# A minibinder for a bacterial non-heme iron oxygenase ferredoxin subunit

The target was the ferredoxin subunit of a bacterial non-heme iron oxygenase.

Target sequence: MEDFERVAAKEDLPPGESLLVELDGIRIAVFNLDGEFYAIEDVCTHDGGPLVEGQILDGGQVECPRHGARFDIRTGEALSMPAFEPTPSYEVQVEDGDIYVEKPF

Starting binder: QSEEELREYRRKLAGSMRELRRGFKRIVRQNPDLSLEEALRRFIRAEGIPEFARQFFRGFWRHLERLYRAYKAQ

Every structure and outcome here came from computation, and no affinity was measured.

## Helix 1 of the binder

We begin with R21K, in the binder's helix 1. R21 hydrogen-bonded to the backbone of the target's S89, rested against its Y90 and formed a salt bridge with its E102. Modeling suggested that, with this swap, the binder lost affinity. The mutant could not be placed on the target with confidence. Lysine kept the charge, so the likely missing piece was arginine's flat guanidinium group, which can donate several hydrogen bonds at once.

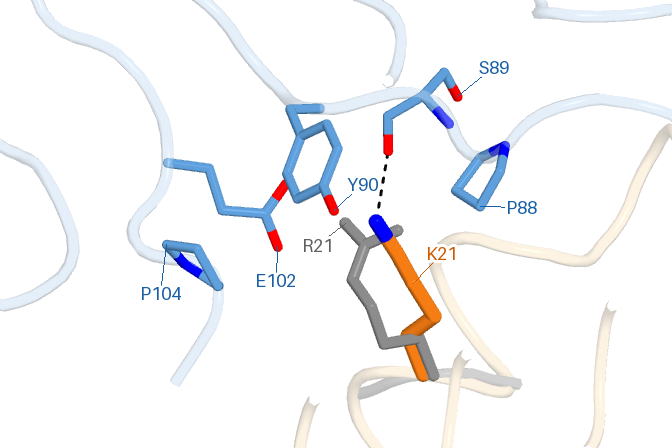
R21K beside the target's S89, Y90 and E102, with the old side chain in gray, the new one in orange and target residues in blue. The close-ups each come from a single predicted structure, whose polar contacts are dashed; only those that persist from model to model count as bonds in the text.

R21Q put a neutral amide in place of that same arginine. Introduced into the starting binder, it was a predicted setback, and again no reliable pose emerged. Glutamine can donate hydrogen bonds, but it is shorter and cannot form a salt bridge with the target's E102.

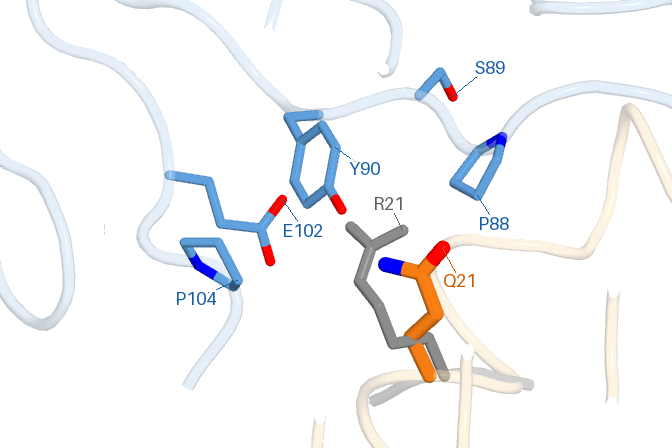
R21Q with the target's S89, Y90 and E102.

One turn along the helix, K25F replaced a lysine that lay against the target's P104 and F105. Compared with the current lead, still the starting design, its predicted binding was equivalent. The phenylalanine touched only F105. The binder's R11 and R21 picked up contacts while its R29 and F57 lost some, so gains and losses may have canceled. The lysine stayed.

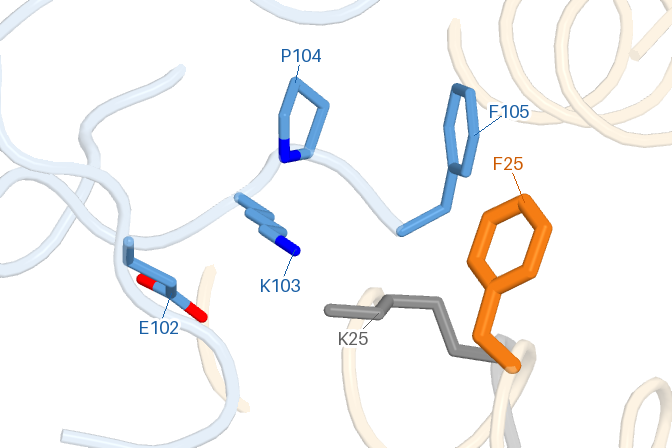
K25F near the target's P104 and F105.

R21S returned to the arginine that linked the target's S89, Y90 and E102. The model suggested a loss of affinity, and it found no convincing way to dock the mutant. Serine was probably too short to span those partners.

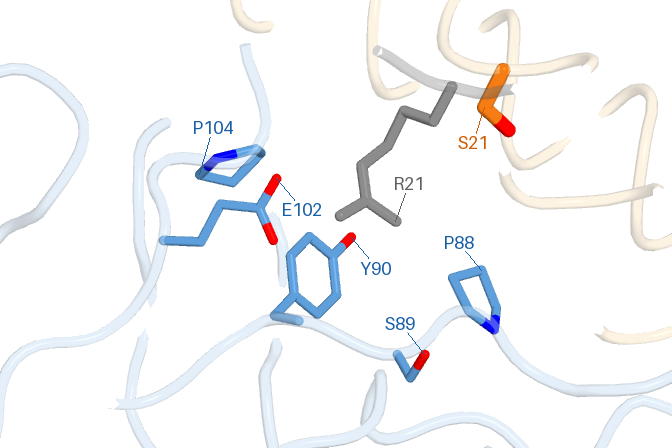
R21S and the target's S89, Y90 and E102.

A14R changed a small helix 1 residue that sat against the target's E77 and P86. It came out as a setback for predicted binding, and its pose was uncertain. Although a positive charge near E77 looks attractive, there may simply have been no room for arginine.

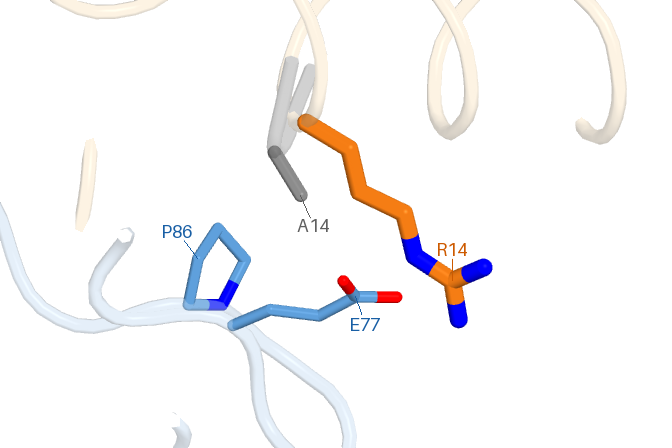
A14R next to the target's E77 and P86.

## Helix 4 of the binder

On helix 4, R66K altered the binder's salt bridge partner for the target's E41. Set against the current lead, the mutant was predicted to bind about equally well. Lysine kept the bridge and also touched the target's I26. Unlike position 21, this site seemed content with either positive side chain. R66 was retained.

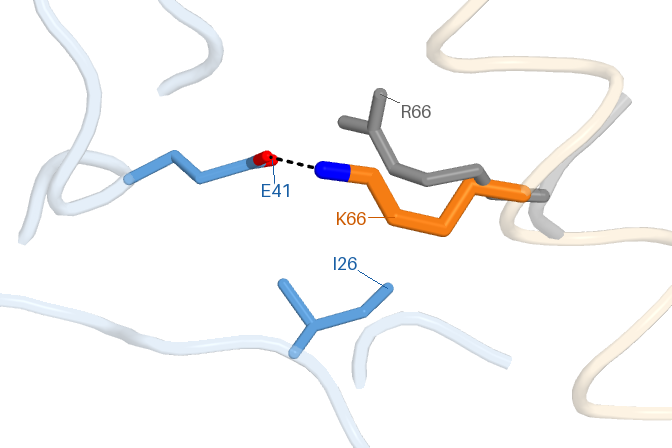
R66K with the target's I26 and E41.

R58P fell at the start of helix 4, where the arginine's backbone hydrogen-bonded to the target's E85. Modeling suggested that the binder gained a great deal of affinity, and this mutant became the current lead.

Proline, which has no backbone NH, rested against E85 instead. The binder's R11 reached the target's E77 and its R66 reached I26, while a few contacts disappeared, including the backbone bond from binder F60 to E85. Proline fits well in the first turn of a helix, so it may have stiffened this segment in a shape that suited the target.

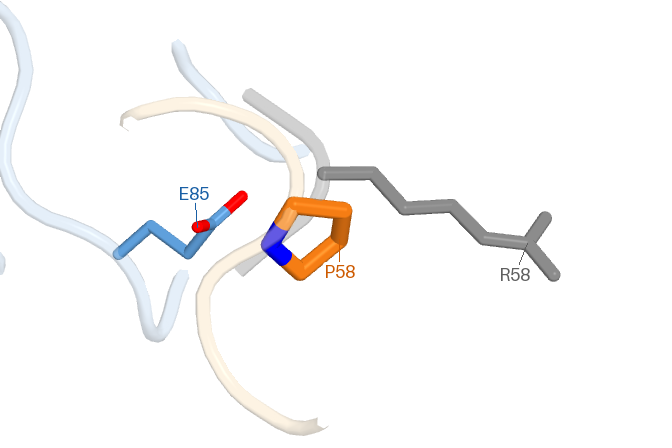
R58P beside the target's E85.

Farther along helix 4, Y71K replaced a tyrosine that had no consistent target contact in the current lead. The swap was a major setback for predicted binding. Lysine touched the target's F105 and the binder's K25 gained contacts nearby, although its A70 lost touch with F105. These changes hardly explained so large a drop. Perhaps the aromatic ring had been supporting the binder's own fold.

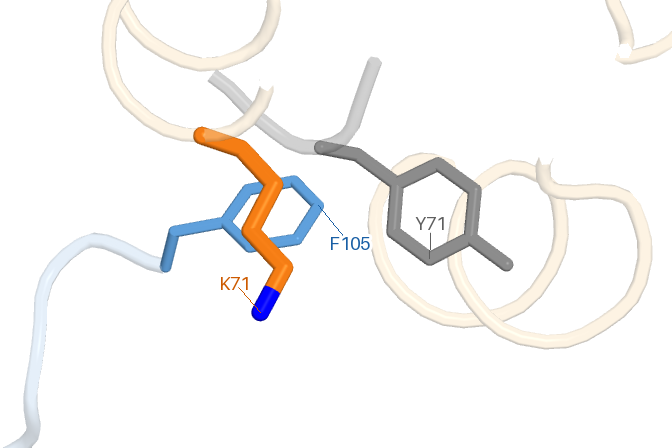
Y71K near the target's F105.

H63I changed the helix 4 residue that leaned on the target's P88. Against the current lead, its modeled binding was far worse. Isoleucine still touched P88, and the binder even recovered contacts through M17 and F60, so the contacts gave no explanation. A flat, polar ring may have fitted here better than a branched hydrocarbon.

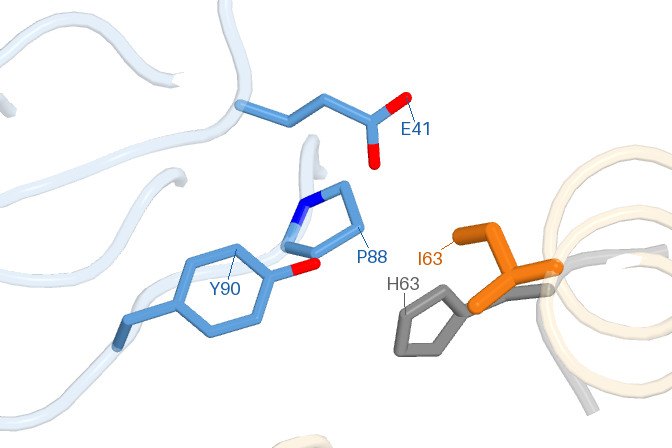
H63I among the target's E41, P88 and Y90.

P58D replaced the proline lying against the target's E85. The calculations suggested that the binder lost much of its affinity. Yet the backbone hydrogen bonds to E85 from binder positions 58 and 60 both returned. Arginine had allowed those bonds too, and had also trailed proline, which suggested that rigidity or shape mattered more. Aspartate also brought a negative charge close to a glutamate.

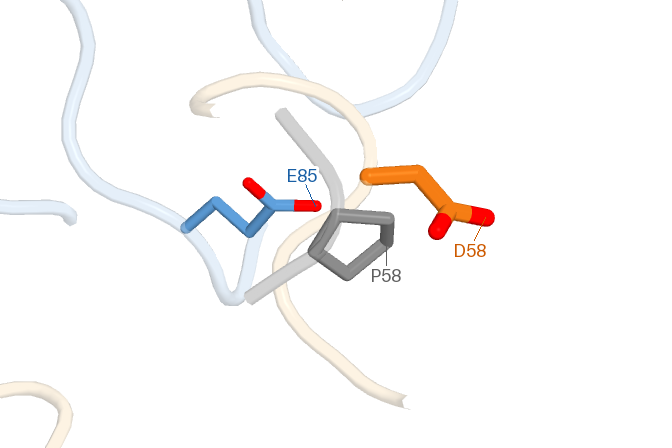
P58D beside the target's E85.

## The middle of helix 1

A14I enlarged the alanine that, in the current lead, nestled against the target's T75, E77 and P86. This was predicted to be a severe setback. Isoleucine kept E77 and P86 but lost T75, and the binder's neighboring R11 and L13 lost their contacts, though others formed elsewhere. Taken with A14R, this pointed to a tight spot where extra bulk, charged or not, disturbed the seating of the helix.

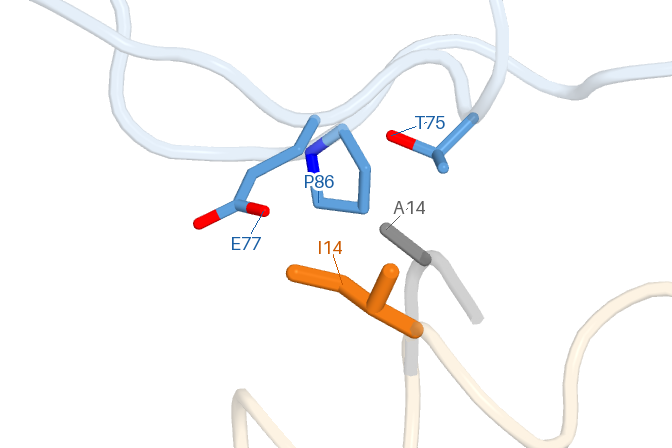
A14I with the target's T75, E77 and P86.

R21W brought a large aromatic ring to the arginine's place among the target's S89, Y90 and E102. Weighed against the current lead, the mutant was predicted to bind far worse. Tryptophan still lay against Y90, but the hydrogen bond to S89 and the salt bridge to E102 were gone. Covering the tyrosine was apparently no substitute for those polar links.

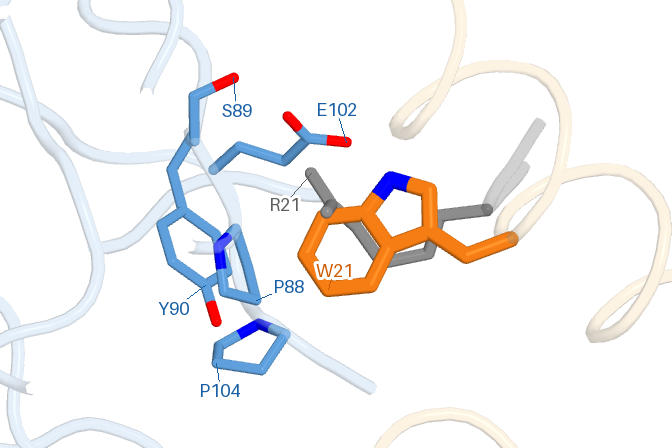
R21W against the target's S89, Y90 and E102.

## Around the target's F105, F84 and Y90

A70I enlarged another binder alanine, this one on helix 4 and touching only the target's F105. Modeling suggested a gain in affinity, and the mutant, now R58P/A70I, became the current lead.

Isoleucine reached the target's D24 and I26 as well as F105. The binder's V28 took up contact with F105 as its L67 let go, and its K25 and R29 gained polar links to the target's K103 backbone and D3. The same substitution had fared poorly at position 14, but here there seemed to be a largely hydrophobic space to fill.

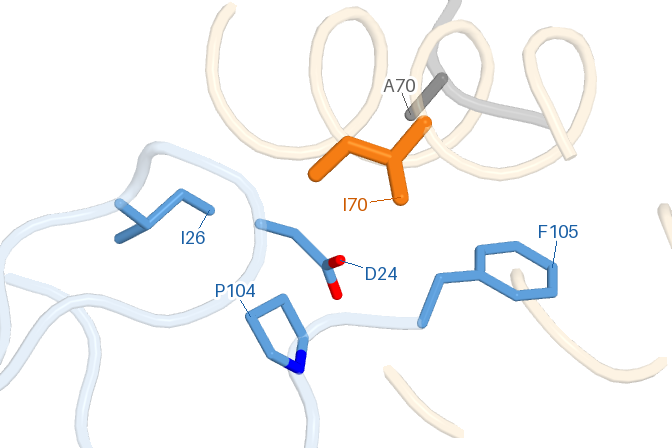
A70I among the target's D24, I26 and F105.

R10F changed an arginine early in helix 1 that rested on the target's F84. In the current lead, it was a setback for predicted binding. The new ring touched F84, E85 and P86, and the binder's R7 found new partners, but its F57 lost both F84 and P86. The phenylalanine may have competed for a surface that F57 already covered. Removing a positive charge near the target's E77 may also have hurt.

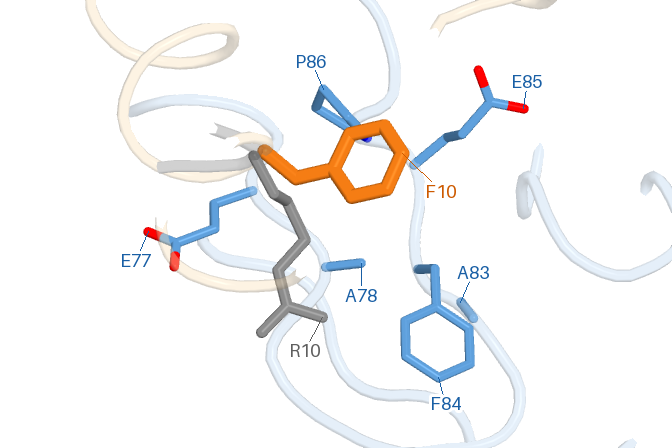
R10F near the target's E77, F84, E85 and P86.

R18I replaced a helix 1 arginine that stretched across the target's S89, Y90 and E91. Compared with the current lead, it was predicted to bind better, and the swap was carried forward.

Isoleucine kept Y90 and E91. The binder's R10 gained contact with the target's P86, while its R22 gave up a salt bridge to E102. R18 had formed no salt bridge of its own, so a compact hydrophobic side chain may have covered this surface with less flexibility to lose.

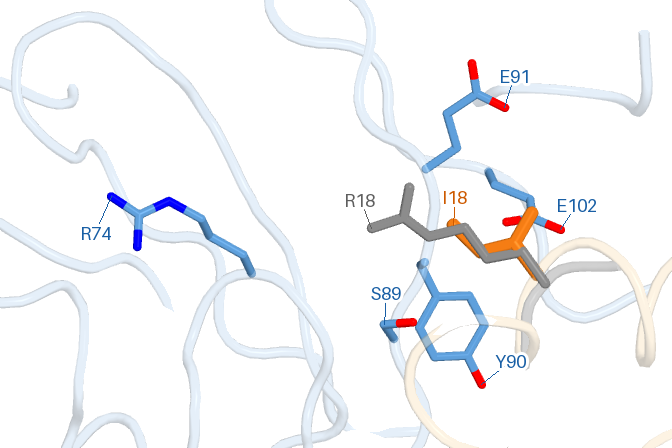
R18I with the target's S89, Y90 and E91.

## Along helix 1

R21P placed proline where arginine still held the target's S89, Y90 and E102. The model suggested that affinity fell sharply. Proline made no lasting contact with the target, and the binder's R10, R11 and A14 each lost a partner. The binder's R22 regained E102, evidently without making up the difference. Besides removing arginine's bonds, a proline in mid-helix probably distorted the backbone.

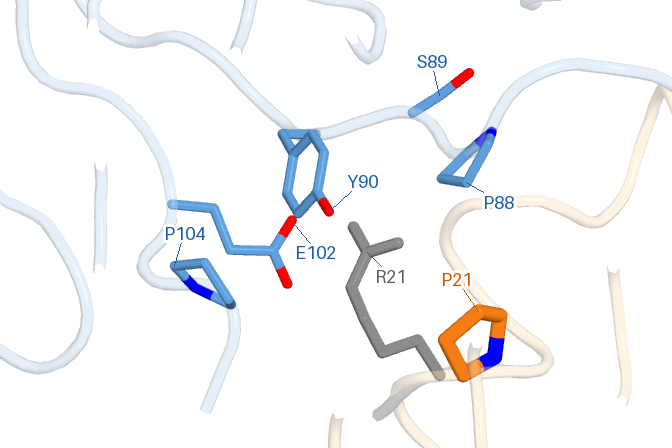
R21P near the target's S89, Y90 and E102.

Next door, R22P replaced an arginine that touched the target's E2 and formed a salt bridge with its E91. This was a large predicted setback, and the mutant had no trustworthy pose. Either the lost bridge or a disrupted helix could have been responsible, and this swap could not separate the two.

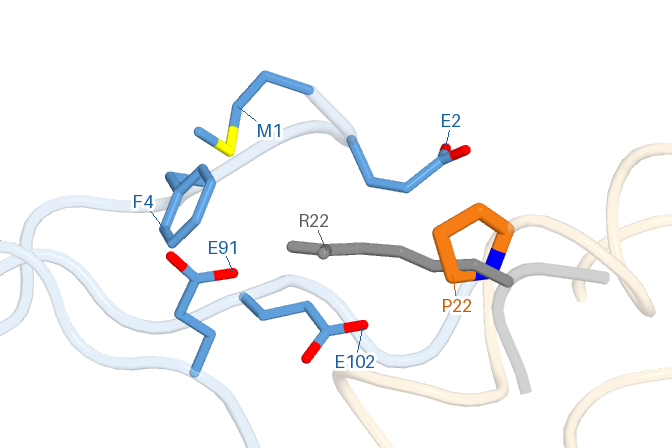
R22P laid onto the current lead's pose, with the target's E2, E91 and E102.

Near the beginning of helix 1, L6I changed a leucine that only grazed the target's F84. Measured against the current lead in the model, binding was predicted to be equivalent. Isoleucine made fuller contact with F84, but a small adjustment at the edge of the interface probably counted for little. The leucine stayed.

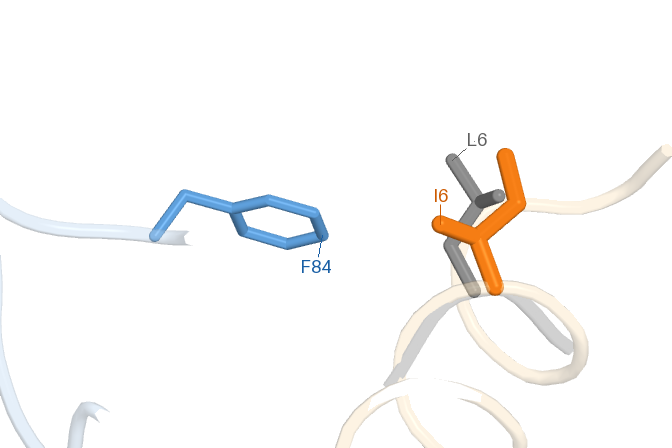
L6I beside the target's F84.

## The interface as a whole

The best design was R18I/R58P/A70I. It was predicted to bind far better than the starting binder, and its interface was modeled with confidence.

Final binder: QSEEELREYRRKLAGSMIELRRGFKRIVRQNPDLSLEEALRRFIRAEGIPEFARQFFPGFWRHLERLYRIYKAQ

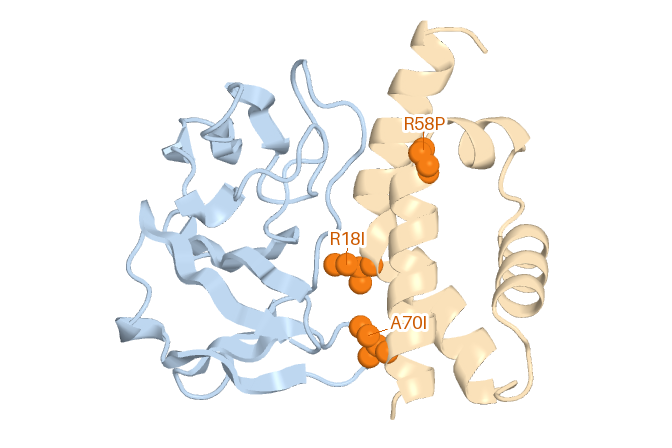
The whole final complex, with the target in pale blue, the binder in pale orange and the side chains that differ from the start as orange spheres.

So what did this target want? On the binder's helix 1, the predictions favored arginine at 21, joining the target's S89 backbone, Y90 and E102. Lysine, glutamine, serine, tryptophan and proline all fell short of it. They also favored a small alanine at 14 against the target's T75, E77 and P86, and a hydrophobic isoleucine at 18 over its Y90 and E91. Arginine was preferred to the one alternative tried at 10 and at 22, and in the final model these formed salt bridges with the target's E77 and E91, respectively.

On helix 4, the predictions favored proline at 58 beside the target's E85, and isoleucine at 70 against its D24, I26 and F105. Histidine at 63 and tyrosine at 71 were worth keeping, although the reasons remained unclear. Either arginine or lysine served at 66, opposite the target's E41, and binder positions 6 and 25 each tolerated the swap tried.

The predictions argued against bulk at binder position 14, phenylalanine at 10, aspartate at 58 and proline in the middle of helix 1. They also warned against trusting a new contact on its own, since several mutants made fresh contacts and were still expected to bind less well.